Designing a minibinder against a Streptomyces BON domain-containing protein

The binder covers a surface that runs from the end of a target helix, through the following loop and across several strands, to a tail rich in proline and charged residues. The target is a BON domain-containing protein from Streptomyces, possibly one domain of it.

Target sequence: MSTHDPTQPEYRAQHLRDRLAHEDVAELGVRVELRGPTVLVWGPVSSPDCRERILRIAGQVLDPLEWRHDLTVVSARPPDREEDLR

Starting binder, a helical design of 71 residues: MSEELRIFRRKLLKNSLAQSYMRQVAKSAKSEEEMRRAIRRFVDEYVNPESEAEARAQTDLIVEVLKEALQ

Here is the predicted structure of the unmutated complex.
Amino acid sequence: MSTHDPTQPEYRAQHLRDRLAHEDVAELGVRVELRGPTVLVWGPVSSPDCRERILRIAGQVLDPLEWRHDLTVVSARPPDREEDLR
Amino acid sequence: MSEELRIFRRKLLKNSLAQSYMRQVAKSAKSEEEMRRAIRRFVDEYVNPESEAEARAQTDLIVEVLKEALQ
Repeated sequence: MSTHDPTQPEYRAQHLRDRLAHEDVAELGVRVELRGPTVLVWGPVSSPDCRERILRIAGQVLDPLEWRHDLTVVSARPPDREEDLR
Repeated sequence: MSEELRIFRRKLLKNSLAQSYMRQVAKSAKSEEEMRRAIRRFVDEYVNPESEAEARAQTDLIVEVLKEALQ
């Protein structure tokens, strides 16, 4: 029982990936990575609401493991093709 | 298509940033080559691919979605 938990952060990271795929979370670039014992959740998100939702889910799955996050809210605008091309 | 790309396609259809960008590309691109370049910029900047192979696969998928929508 207690001797079969050598990869707990890896299992938790995969659970988080599954949760993010299943939840109503439509973010395309959020990554869940392992750096030693630490789980990193990072990437661009489309709104503050999405950021908060992802962080809540991450806490539920990863606590009390060491984890960090770097989710950047990206303002959604179409590319400015006219200014770039002229 | 891999399970990861299936999930990506589902999220793409719900992501307002992606949908807005795709709509703009559909209106402004004058060739498939222009379309692919614009979509690749989106992938590089907003999808955050882990590898060149992933970036190409994601670009191909978005281009296919656009072509289907234009039909």

All structures and outcomes here are computed predictions, and none has been tested by experiment.

At the start, binder residues F8, L12, N15, F42 and V47 gather around target L28 in the loop. Binder N48 lies against the strands, while binder L17 and Y21 reach the tail. Each candidate modifies the best design so far, and only predicted improvements are carried forward.

1. The first candidate combines K11F and V47Q. Binder K11, in helix 1, rests on target A21 and A26 and hydrogen-bonds to the target E27 backbone; V47, in helix 3, touches target L28. Following these substitutions, the target is predicted to be bound far worse than by the starting design. No reliable pose emerges. Losing the hydrogen bond or putting a polar amide against leucine could each be responsible.

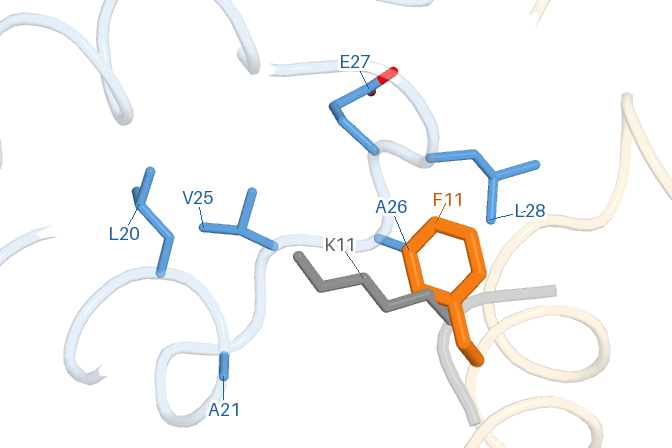
K11F, overlaid on the earlier pose, is shown near target A21, A26, E27 and L28, with the old side chain gray, the new one orange and target residues blue. Only one of the repeated predictions is pictured each time, with dashes for its possible hydrogen bonds; a bond that most other predictions lack is treated as absent in the text.

2. Next come F8L and R41V. Binder F8, in helix 1, contacts target L28, and R41, in helix 3, sits near the like charge of target R81. The prediction reads: probably a far worse binder. It cannot be placed with confidence. Any relief of charge repulsion may be outweighed by thinner packing around target L28, though the two effects are not separated.

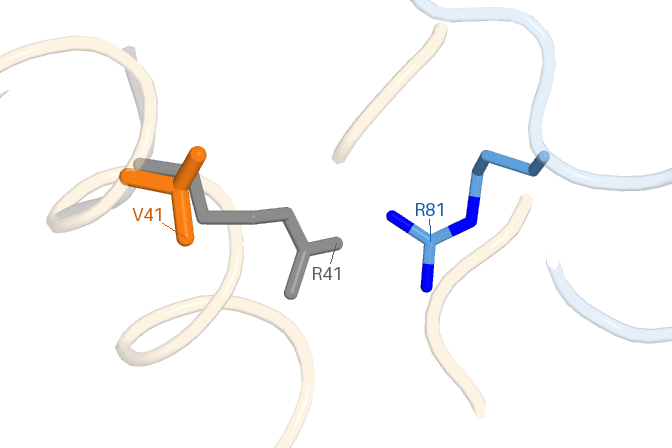
R41V, overlaid on the earlier pose, is shown beside target R81.

3. Q24R changes a helix 2 glutamine that only grazes target R81. Predicted binding with Q24R holds. The arginine lies against target P78, apparently adding too little to matter, and Q24 stays.

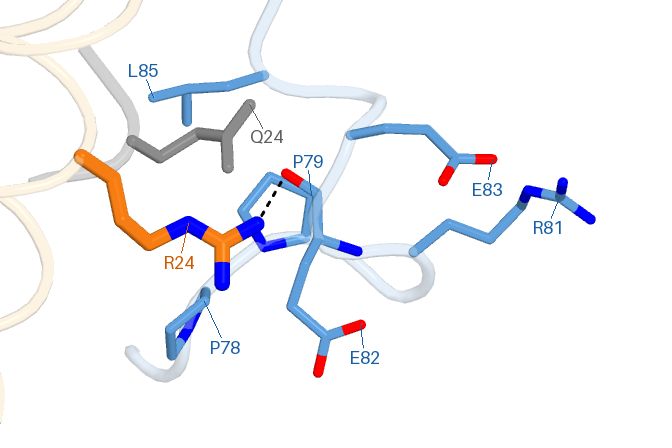
Q24R is shown with target P78, P79 and R81.

4. N15F replaces a binder loop asparagine that hydrogen-bonds to the target A26 backbone and touches target L28. Bottom line on N15F: poorer predicted binding. The modelled placement becomes uncertain. Phenylalanine's side chain cannot donate a hydrogen bond, which suggests that this polar link helps position the binder.

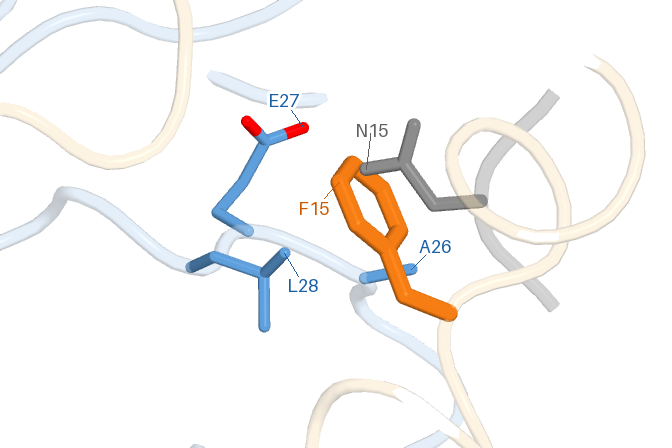
N15F is shown with target A26, E27 and L28.

5. S20R and S28L both alter helix 2, where S20 brushes target P78 and S28 has no lasting contact. Following this pair, the target is expected to be bound better than by the best design so far, and both are kept. R20 still only brushes the proline, while binder L28 packs against target P79, D80, R81 and L85. Binder Q24 gains a hydrogen bond to the target P79 backbone, and binder K30 a salt bridge to target E82. A broader hold on the tail plausibly explains the pair's gain.

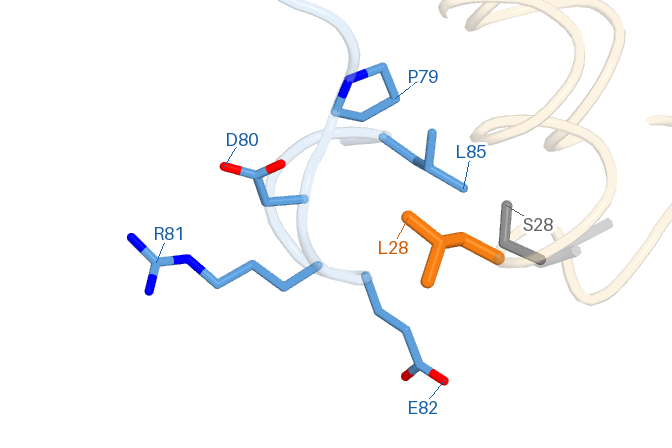
S28L is shown with target P79, D80, R81 and L85.

6. N48W changes a binder loop residue that touches target G29, W42 and P44 and hydrogen-bonds to target G29 and R31. The computed verdict is probably a better binder, and W48 is carried forward. It keeps the backbone hydrogen bond to target R31 and covers target W42, G43, P44 and T72. The broad ring's packing seems to outweigh losing the G29 bond and a salt bridge from binder E54 to target R31.

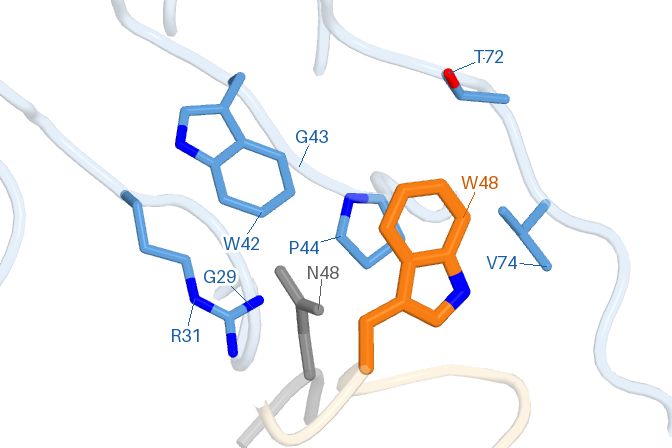
N48W is shown with target R31, W42, G43, P44 and T72.

7. Y46M replaces a helix 3 tyrosine that now hydrogen-bonds to target E27 and contacts target L28, S46 and A76. Modelled binding with Y46M improves, so it is retained. Methionine lies against target S46, V74 and A76, and binder K11 gains contact with target L28. A flexible nonpolar chain may fit here more easily than a rigid ring.

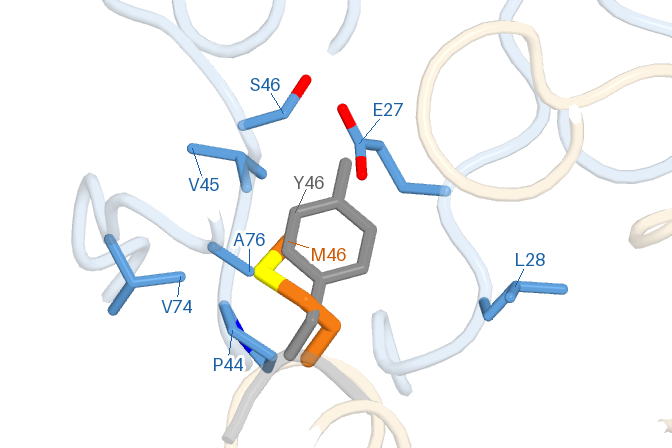
Y46M is shown with target E27, L28, S46, V74 and A76.

8. L28F enlarges the binder leucine lying on target P79, D80, R81 and L85. Bottom line on L28F: predicted binding is essentially unaffected, and leucine stays. The ring keeps those partners and adds target E82, suggesting that leucine already supplies enough nonpolar bulk.

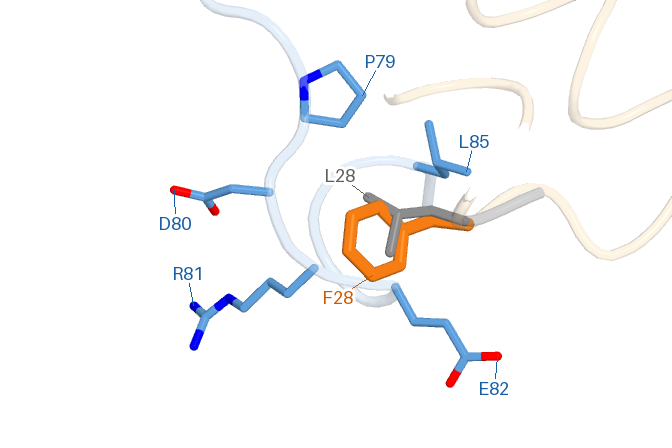
Binder L28F is shown with target P79, D80, R81, E82 and L85.

9. This candidate pairs L12K with L28V. Binder L12, in helix 1, touches target L28, while the binder's own L28 holds the tail. Following both substitutions, the target is predicted to be bound far worse. K12 hydrogen-bonds to the target A21 backbone instead, binder F8 also leaves target L28, and binder V28 trades target D80 for E82. A charge probably disrupts the nonpolar cluster, although the shorter valine may contribute.

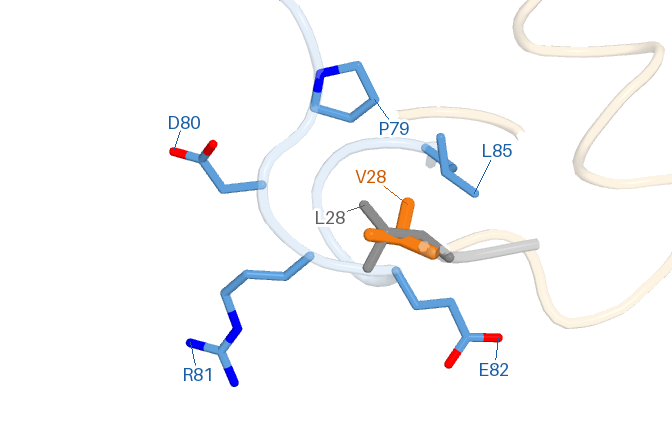
Binder L28V is shown with target P79, D80, R81, E82 and L85.

10. Q24S comes with E45L. Binder Q24 contacts target P78 and P79, hydrogen-bonding to the latter's backbone; E45, in helix 3, skims target P44 and V74 through A76. The prediction is probably a neutral change, and neither is kept. Serine preserves glutamine's contacts, L45 meets target A76, and binder R41 bonds to the target L85 backbone. These additions bring no evident net benefit.

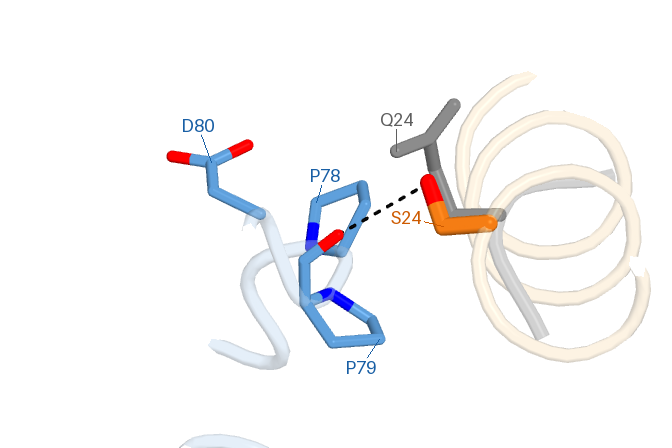
Q24S is shown with target P78, P79 and D80.

11. L12N and W48M replace the binder leucine on target L28 and the tryptophan on the target strands. Predicted binding with this pair worsens greatly. No dependable pose remains, perhaps because two nonpolar patches are weakened at once, one by polarity and the other by loss of a flat ring.

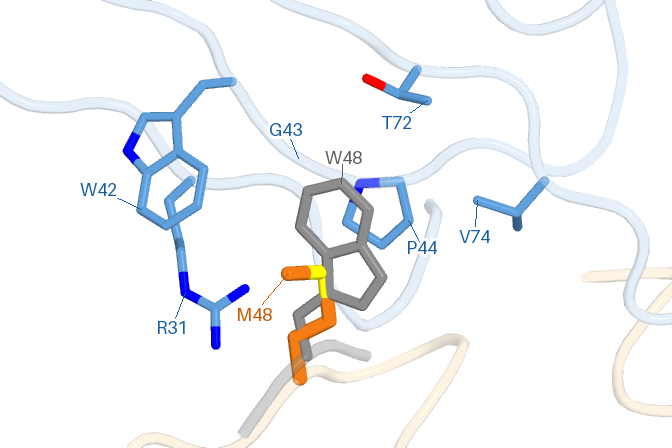
W48M is shown with target R31, W42, P44 and T72.

12. L28E and W48F change the binder leucine on the tail and, again, the tryptophan on the strands. Bottom line on the pair: much poorer predicted binding. Binder E28 retains only target L85, and F48 keeps the strand contacts except target T72. A carboxylate may suit the acid-bearing tail badly, and the smaller ring reaches less far; either could matter.

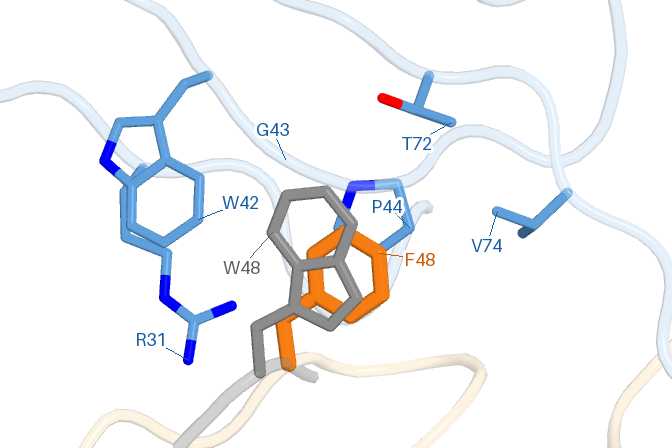
W48F is shown with target W42, G43, P44 and T72.

13. Y21S is paired with A38L. Binder Y21, in helix 2, lies along target R77, P78 and P79; A38, in helix 3, hardly reaches target L85. Following these substitutions, the target is expected to be bound far worse. L38 now meets target L85, but S21 only grazes the prolines, and binder L28 and K30 lose packing on target R81 and E82, respectively. Removing the ring may loosen the tail, or the added leucine may displace it.

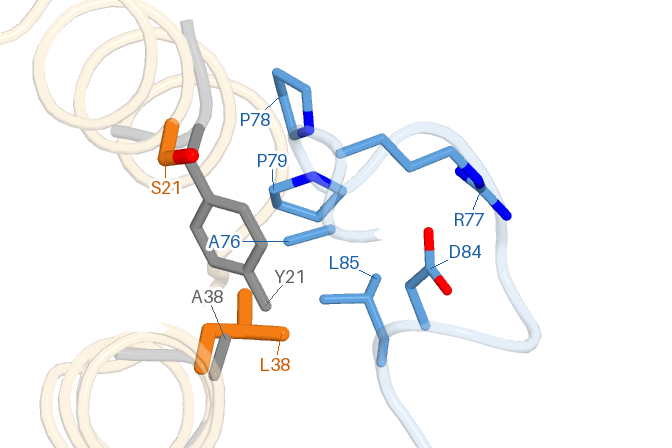
Y21S and A38L are shown with target R77, P78, P79 and L85.

14. K14Q and A18E alter lightly engaged positions: K14, in helix 1, skims target A21 through A26, and A18, in helix 2, skims target L28. The computed verdict is probably a much worse binder. Q14 remains peripheral, while E18 presses on target L28 close to the negative target E27. Binder E50 also loses its salt bridge to target R31. Charge repulsion is a plausible cause, though losing lysine near this acidic loop could also hurt.

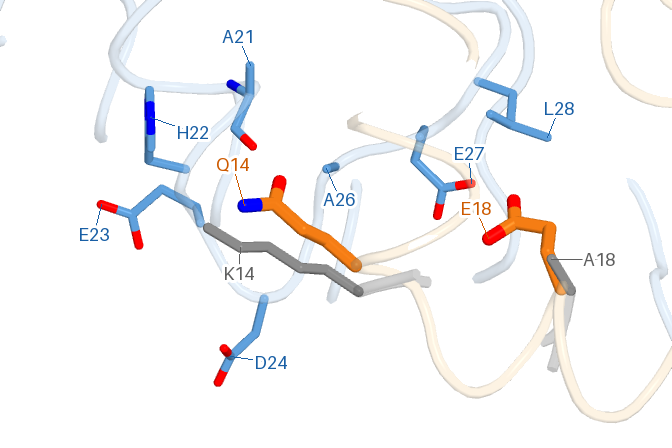
K14Q and A18E are shown with target A21, H22, A26, E27 and L28.

15. K30S removes the binder loop lysine that forms a salt bridge with target E82. Modelled binding with K30S holds, and K30 stays. Serine scarcely reaches target E82, while binder R10 and E34 pick up target H22 and L85, respectively. The salt bridge appears dispensable.

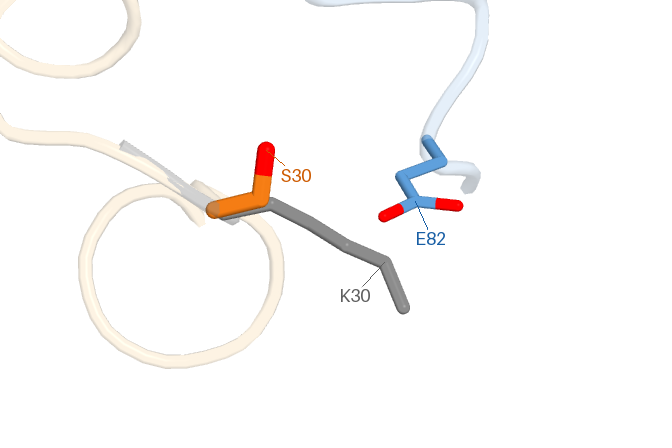
K30S is shown beside target E82.

16. L17V accompanies E45I. Binder L17, in helix 2, rests on target A76 and P78, while binder E45 skims target P44 and V74 through A76. Bottom line on the pair: improved predicted binding, and both are carried forward. V17 only brushes target S46, but binder I45 and Y21 now pack against target A76, and binder M46 adds target S75. Repacking around the start of the tail may explain the gain, which cannot be assigned to either substitution alone.

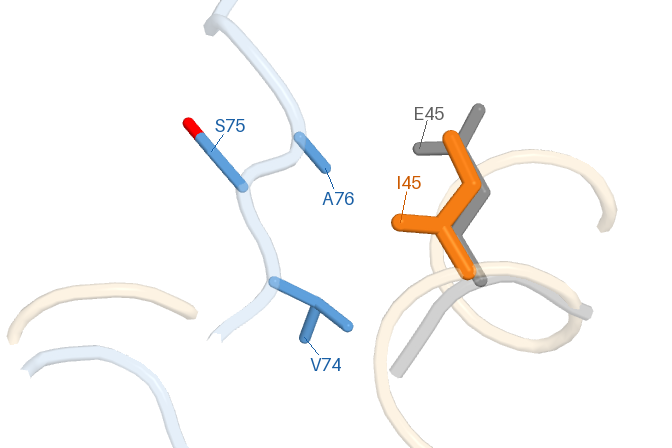
E45I is shown with target V74, S75 and A76.

17. R41Q replaces a helix 3 arginine now in glancing contact with target D84, L85 and R86. Following R41Q, the target is predicted to be bound about as well as by the best design so far, so R41 stays. Glutamine makes no persistent contact, suggesting that arginine contributes little directly at this stage.

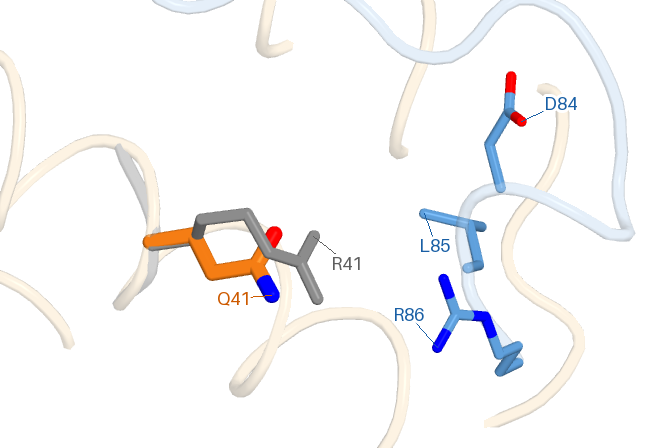
R41Q is shown with target D84, L85 and R86.

18. K11F is now paired with V47L. Binder K11 touches target A21, A26 and L28; binder V47 touches target L28 and makes a backbone hydrogen bond to target R31. The prediction reads: probably a worse binder. L47 preserves valine's contacts and F11 lies on target A26, E27 and L28, but binder L12 and F42 lose target L28. The larger side chains may crowd the cluster, a cost that new polar contacts from binder K14 and N15 apparently do not offset.

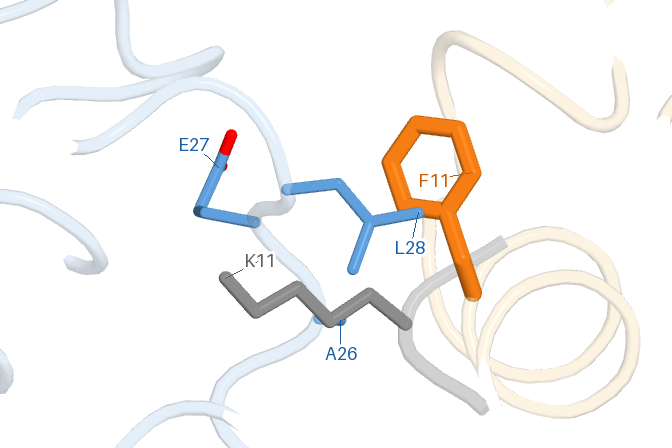
K11F is shown with target A26, E27 and L28, with the old binder overlaid on the new pose.

The best design overall is candidate 16, which carries L17V, S20R, S28L, E45I, Y46M and N48W. It is predicted to bind far better than the start, with a confidently modelled interface.

Final sequence: MSEELRIFRRKLLKNSVAQRYMRQVAKLAKSEEEMRRAIRRFVDIMVWPESEAEARAQTDLIVEVLKEALQ

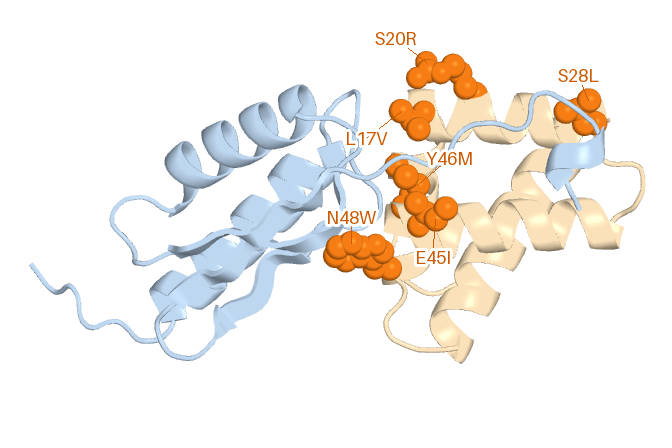
The final complex shows the target in pale blue and the binder in pale orange, with side chains that differ from the start as orange spheres.

The predictions favor a binder that holds three patches of this target. At the loop, they favor nonpolar F8, L12, F42 and V47 around target L28, with binder K11 alongside and N15 hydrogen-bonding to the target backbone. On the strands, they favor a broad aromatic residue, binder W48, with backbone hydrogen bonds to target R31. Along the tail, they favor nonpolar M46 and I45 (the latter adopted with V17) near target A76, aromatic Y21 along the prolines, and leucine or phenylalanine at binder position 28. Binder positions 24 and 30 tolerate the polar replacements tried.

The predictions argue against replacing binder N15 with a nonpolar ring. With less certainty, because the evidence comes from paired substitutions, they also disfavor added polarity or crowding around target L28, negative charge near target E27 or at binder position 28, and smaller side chains at binder positions 8, 21, 28 and 48.